Substitutions in a minibinder against an RNA polymerase alpha subunit domain

The target is an RNA polymerase alpha subunit C-terminal domain-containing protein from Pedobacter.

Target sequence: MKKDFPEELMHLPLETLKLSPKLKAVAEMHGFFSLADIARLDTQELEKRMGFSLHLIYEYVNFMEENGLGKYVDPA

Starting binder sequence: SEADKAAIEAIREIFRKLRKEINEAADKFEAGELTAEEVEEKFKAIRIKVKKAAKAIEGWPPKVLYKAELILGAVLVKIETVMEYVNELDAARQ

The two are predicted to dock like this:
Amino acid sequence: MKKDFPEELMHLPLETLKLSPKLKAVAEMHGFFSLADIARLDTQELEKRMGFSLHLIYEYVNFMEENGLGKYVDPA
Amino acid sequence: SEADKAAIEAIREIFRKLRKEINEAADKFEAGELTAEEVEEKFKAIRIKVKKAAKAIEGWPPKVLYKAELILGAVLVKIETVMEYVNELDAARQ
Repeated sequence: MKKDFPEELMHLPLETLKLSPKLKAVAEMHGFFSLADIARLDTQELEKRMGFSLHLIYEYVNFMEENGLGKYVDPA
Repeated sequence: SEADKAAIEAIREIFRKLRKEINEAADKFEAGELTAEEVEEKFKAIRIKVKKAAKAIEGWPPKVLYKAELILGAVLVKIETVMEYVNELDAARQ
């Protein structure tokens, strides 16, 4: 599982990424350190169980797609 | 499935094209080639393209459709973010 994300960007502190303060705050509330922590959950789990608004999920998806990481969002 | 992956990749191509259009409009605004109002009109046209893409895929299998809709929805958040930036810079220039 932890080796499933070879890209270094997946393991950087969320604090260092160009993400909204709101997304960082919600992630911090749940102890998510990096994108890898978020990507282990499906987007439906993020919304229903982790309090991610749909807007925050779209921001997360945009960031992942812009960086070529979209394959990790709700993988098949 | 490989068919599902190909369908999602087609949506990613749409995402890339629309992202390029959004960034180019912002670049032209910064260069003084477009007004904030003209950027807003371009973004309205991009929202229409997103709506057309969303309609075109509505017959897709539910799981593939859901992911495709996430990617298309992400375009709308990108538009919103860039438009806020453009409006802030426009207001500062006044």

All structures and binding effects here are model predictions, and experiments might show otherwise.

The first mutant changed Arg12 to Tyr in the binder's first helix, and the predicted effect was strongly negative. Arginine had formed a salt bridge with target Glu65 and a hydrogen bond to the backbone of target Gly70. Tyrosine lacks the positive charge, a likely reason that the mutant could not be placed reliably on the target.

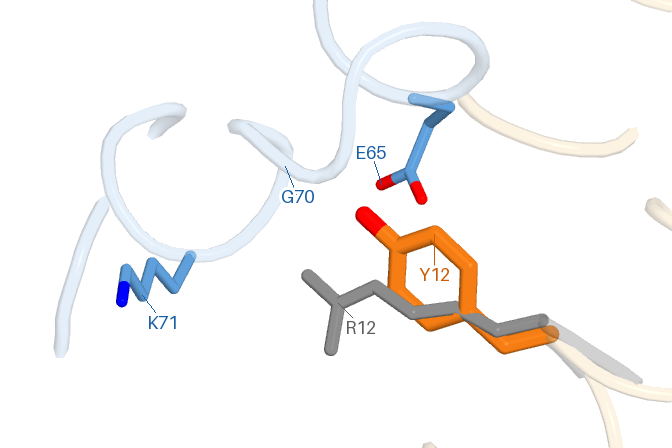
Arg12 to Tyr, overlaid on the earlier pose near target Glu65 and Gly70, with the old side chain gray, the new one orange and target residues blue. Only one of the repeated predictions is pictured each time, with dashes for its possible hydrogen bonds; the description keeps to bonds found in a majority of the models.

Arg12 to His with Lys78 to Leu was predicted to weaken binding greatly. Lys78, in the binder's third helix, had paired with target Glu66, so both substitutions removed positive charges facing glutamates. The binding geometry became uncertain, and either could have been responsible.

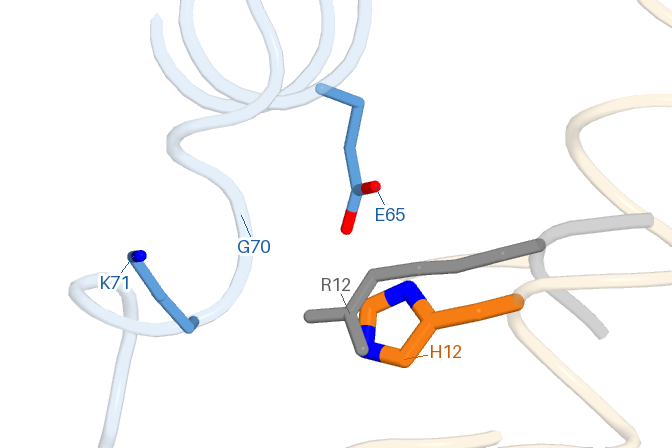
Arg12 to His near target Glu65, Gly70 and Lys71.

Combining Tyr66 to Asn with Ala74 to Met gave a large predicted loss. The tyrosine had hydrogen-bonded to target Thr43 and touched Gln44, while the alanine lay against target Val61 and Asn62. No dependable pose emerged. Asparagine may have been too short, or methionine too bulky.

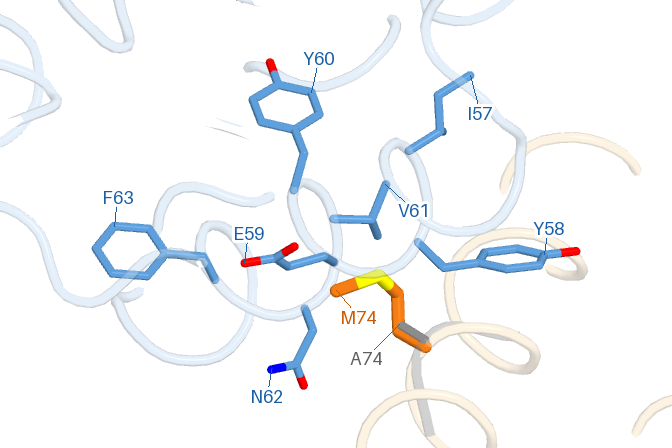
Ala74 to Met, overlaid on the earlier pose near target Tyr58, Val61 and Asn62.

Leu70 to Gln together with Val77 to Met was predicted to be highly deleterious. The leucine had rested on target Thr43, Tyr58 and Val61, and the valine on target His55, Tyr58 and Glu59. A polar amide or a longer side chain could each have disturbed this packing, though the new arrangement was too uncertain to tell.

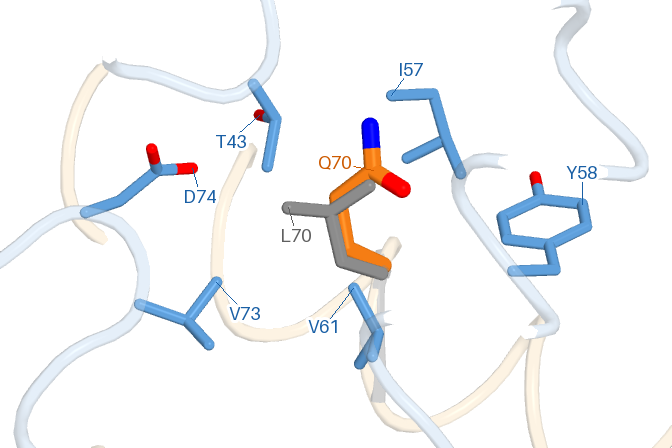
Leu70 to Gln near target Thr43, Tyr58 and Val61.

For Gly73 to Pro with Lys78 to Ile, the predicted effect was negative. Proline pressed against target Tyr58, which glycine had only grazed. Isoleucine touched target Asn62 but gave up the salt bridge to target Glu66, which binder Arg19 took over. Binder Tyr66 also left target Thr43 and Gln44. These losses, or the strain of proline within a helix, may have outweighed the new contacts.

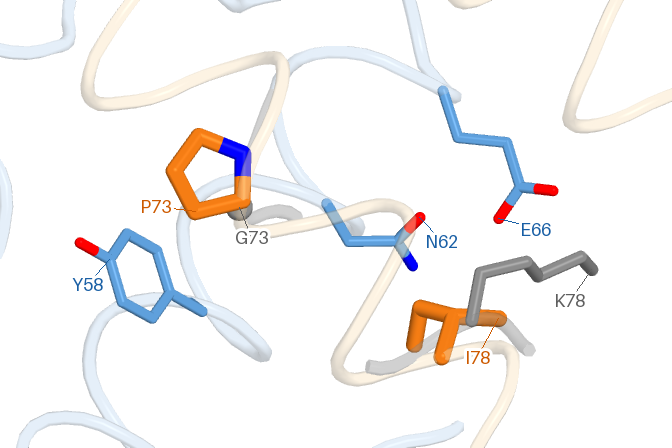
Lys78 to Ile and Gly73 to Pro near target Tyr58, Asn62 and Glu66.

Lys67 to Gln alone was predicted to weaken binding. Lysine had donated hydrogen bonds to the backbone of target Gly70 and Val73, where a helix gives way to a loop. Shorter, uncharged glutamine probably suited these carbonyls less well, and its pose was unresolved.

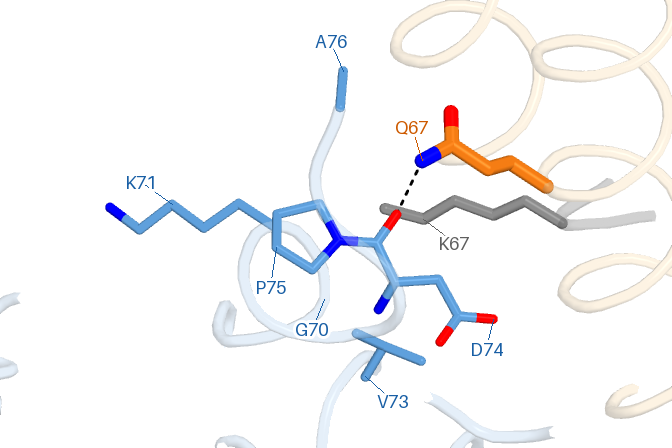
Lys67 to Gln near target Gly70, Val73 and Asp74.

Lys67 to Arg also brought a predicted loss. The complex was again uncertain although the charge was preserved, suggesting that the target backbone here preferred the reach and compact tip of lysine to a broad guanidinium group.

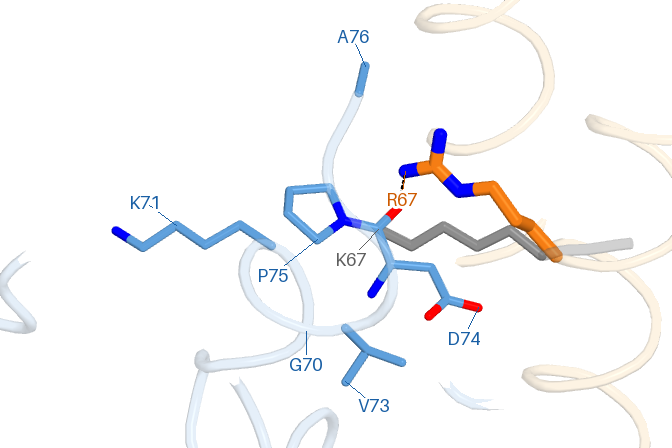
Lys67 to Arg near target Gly70, Val73 and Asp74.

The mutant carrying Arg12 to Asp and Ala74 to Tyr was predicted to bind far more weakly. Judging from the earlier pose, since it had no reliable one of its own, aspartate would have faced the like charge of target Glu65, and tyrosine might have crowded target Val61 and Asn62.

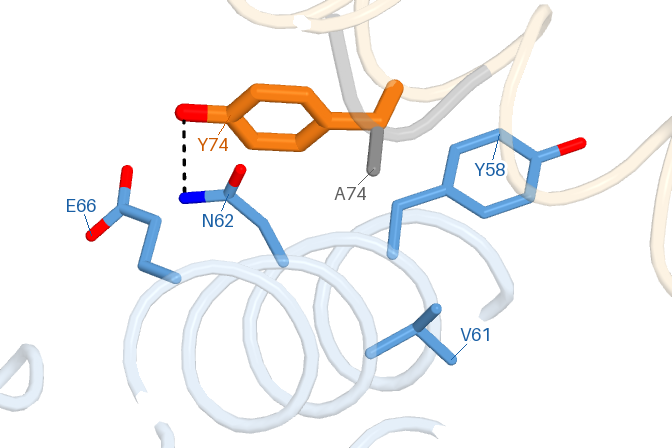
Ala74 to Tyr near target Tyr58, Val61 and Asn62.

Arg19 to Lys with Lys67 to Pro was predicted to be deleterious. Arg19, in the first helix, had leaned on target Glu66, and lysine kept its charge. Proline could not replace the hydrogen bonds of Lys67 and may have distorted the third helix, but the poorly defined complex left the cause open.

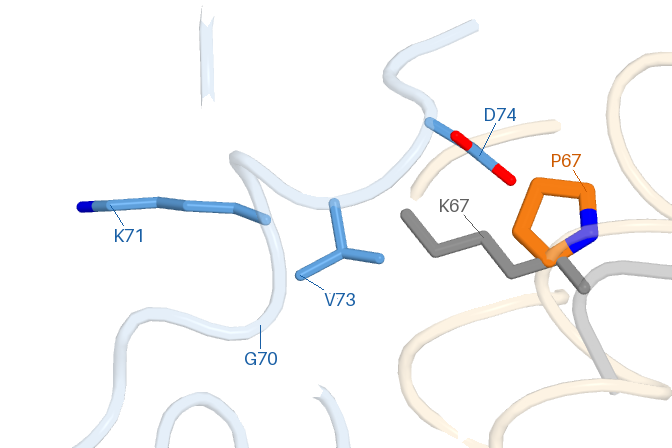
Lys67 to Pro near target Gly70 and Val73.

A large predicted loss followed Phe15 to Asn with Leu70 to Ile. The phenylalanine ring, on the first helix, had covered parts of target Glu65 and Glu66, a surface that asparagine could hardly match. Isoleucine stayed nonpolar but branched closer to the backbone, perhaps fitting less well against target Tyr58 and Val61. No clear pose distinguished these explanations, and the starting sequence remained the working design.

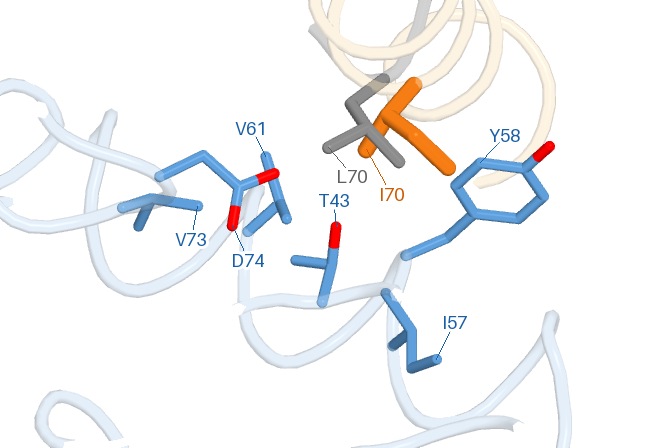
Leu70 to Ile near target Thr43, Tyr58 and Val61.

Tyr66 to Arg was predicted to strengthen binding greatly. Arginine kept the hydrogen bond to target Thr43 and the contact with Gln44, and added salt bridges to target Glu47 and Asp74. Its long, positive side chain apparently exploited acidic groups that neutral tyrosine had left unused. This mutant became the working design.

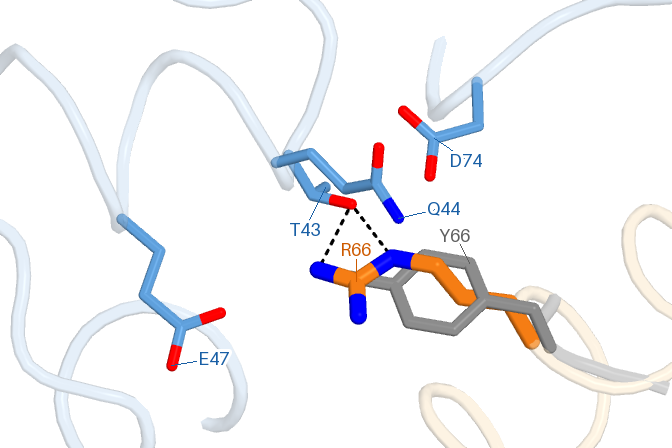
Tyr66 to Arg near target Thr43, Gln44, Glu47 and Asp74.

Against that design, Val77 to Thr had a negative predicted effect. Threonine still met target Tyr58 but lost valine's contacts with target His55 and Glu59, and binder Arg66 no longer paired with target Glu47. The two side chains are similar in shape, so exchanging a methyl for a hydroxyl probably made this position too polar.

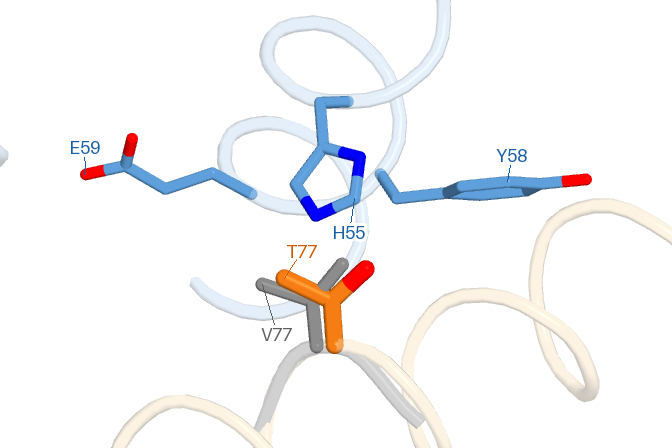
Val77 to Thr near target His55, Tyr58 and Glu59.

Arg66 to Ser with Lys67 to Val was predicted to be strongly deleterious. Serine made no lasting contact with the target, and valine touched target Asp74 in place of lysine's backbone hydrogen bonds. Binder Val77 also slipped from target His55 and Glu59. Shortening both basic side chains probably loosened the hold of the third helix.

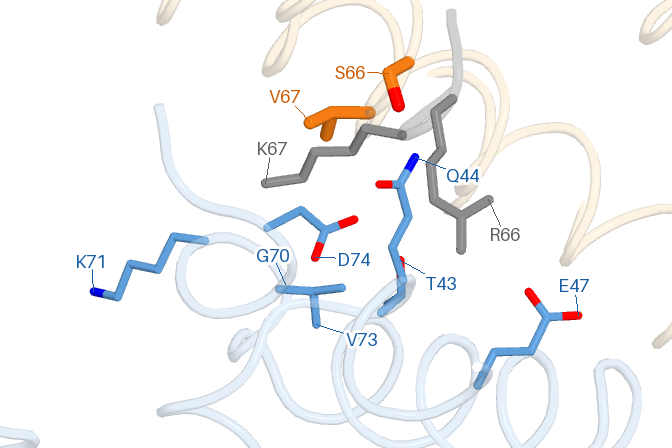
Arg66 to Ser and Lys67 to Val near target Thr43, Glu47, Gly70, Val73 and Asp74.

Glu2 to Leu with Ala74 to Gly gave a predicted gain. Neither residue at binder position 2 engaged the target steadily, and glycine only brushed target Tyr58 and Asn62. Elsewhere, binder Phe15 reached target Asn62 and binder Leu70 reached target Ile57, although Arg66 lost its salt bridge to target Asp74. Removing the alanine methyl may have let the helices settle closer, but neither substitution was tested alone. Both were carried into the working design.

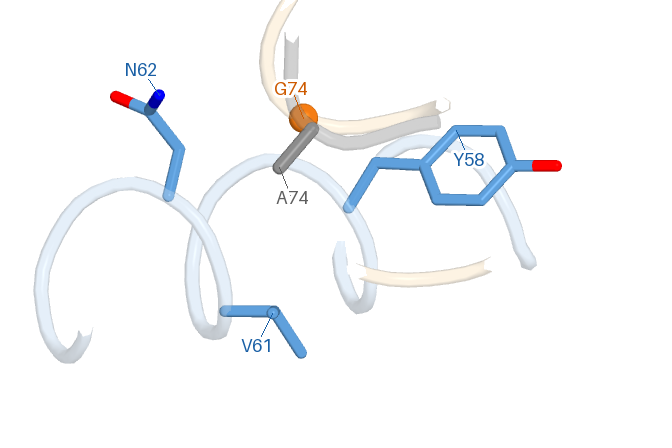
Ala74 to Gly near target Tyr58, Val61 and Asn62.

Arg12 to His, now on its own, was predicted to weaken binding sharply. Histidine hydrogen-bonded to target Glu65 but supplied neither the salt bridge nor the bond to the backbone of target Gly70. The newly gained contacts of binder Phe15 and Leu70 disappeared too. As with tyrosine, the charge and reach of arginine seemed to be what was missing.

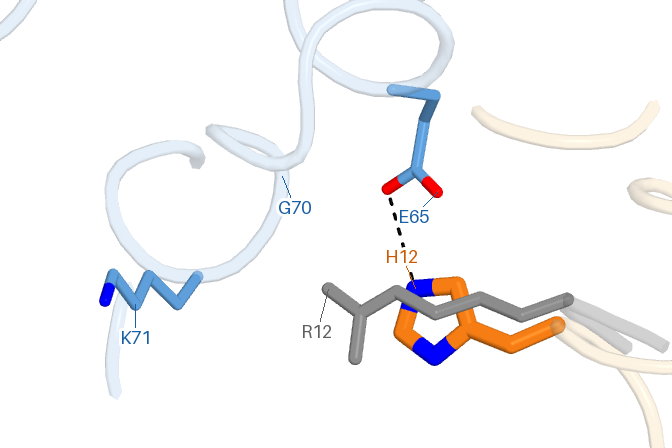
Arg12 to His near target Glu65, Gly70 and Lys71.

For Gly73 to Asp with Lys78 to Pro, the predicted loss was large. Aspartate gained a hydrogen bond to target Tyr58, but proline scarcely reached target Asn62 and left target Glu66 to pair with binder Arg19. Binder Phe15 lost target Asn62, and binder Val77 lost target His55. A helix distorted by proline, the missing lysine or an added negative charge near an acidic surface could each have contributed.

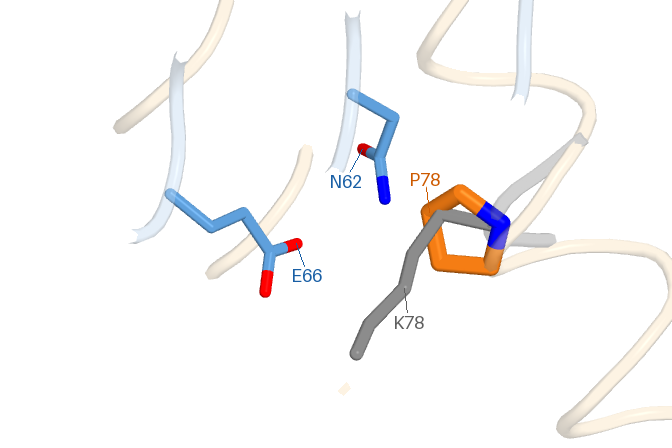
Lys78 to Pro near target Asn62 and Glu66.

Glu24 to Asp was predicted to be neutral. This position in the first helix had no steady contact with the target before or after, and the charge was conserved, which probably explained the tolerance. The substitution was not kept.

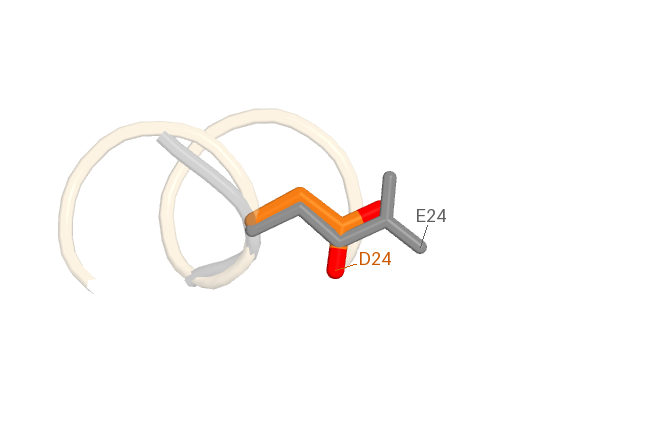
Glu24 to Asp, with no target residue close enough to be drawn.

The best design overall therefore carried Glu2 to Leu, Tyr66 to Arg and Ala74 to Gly. It was predicted to bind far better than the starting design, through a confidently modelled interface.

Final binder sequence: SLADKAAIEAIREIFRKLRKEINEAADKFEAGELTAEEVEEKFKAIRIKVKKAAKAIEGWPPKVLRKAELILGGVLVKIETVMEYVNELDAARQ

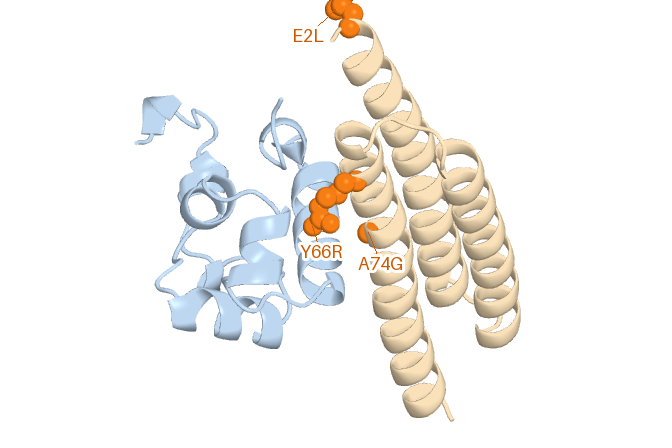
The final complex, with the target pale blue, the binder pale orange and side chains that differ from the start as orange spheres.

For this target, the predictions favored basic side chains around a largely nonpolar center. The best-supported choices were binder Arg12, facing target Glu65 and the Gly70 backbone; Arg66, reaching target Thr43 and Glu47; and Lys67, bonding to the backbone of target Gly70 and Val73. Binder Lys78 paired with target Glu66, though it was only ever replaced alongside another residue.

In the center, the predictions favored nonpolar Val77 against target His55, Tyr58 and Glu59. With less direct evidence, they also favored Leu70 against target Ile57, Tyr58 and Val61, Phe15 against target Asn62, Glu65 and Glu66, and a very small residue at binder position 74. Binder Arg19 on target Glu66, Ile71 on target Glu65 and Glu80 hydrogen-bonded to target His55 completed the interface, but their individual importance was not established.

The predictions argued against removing the basic anchors, exchanging Lys67 even for arginine, or making position 77 polar. Bulk at position 74 and proline in the third helix appeared only in double mutants, but each of those was predicted to weaken binding.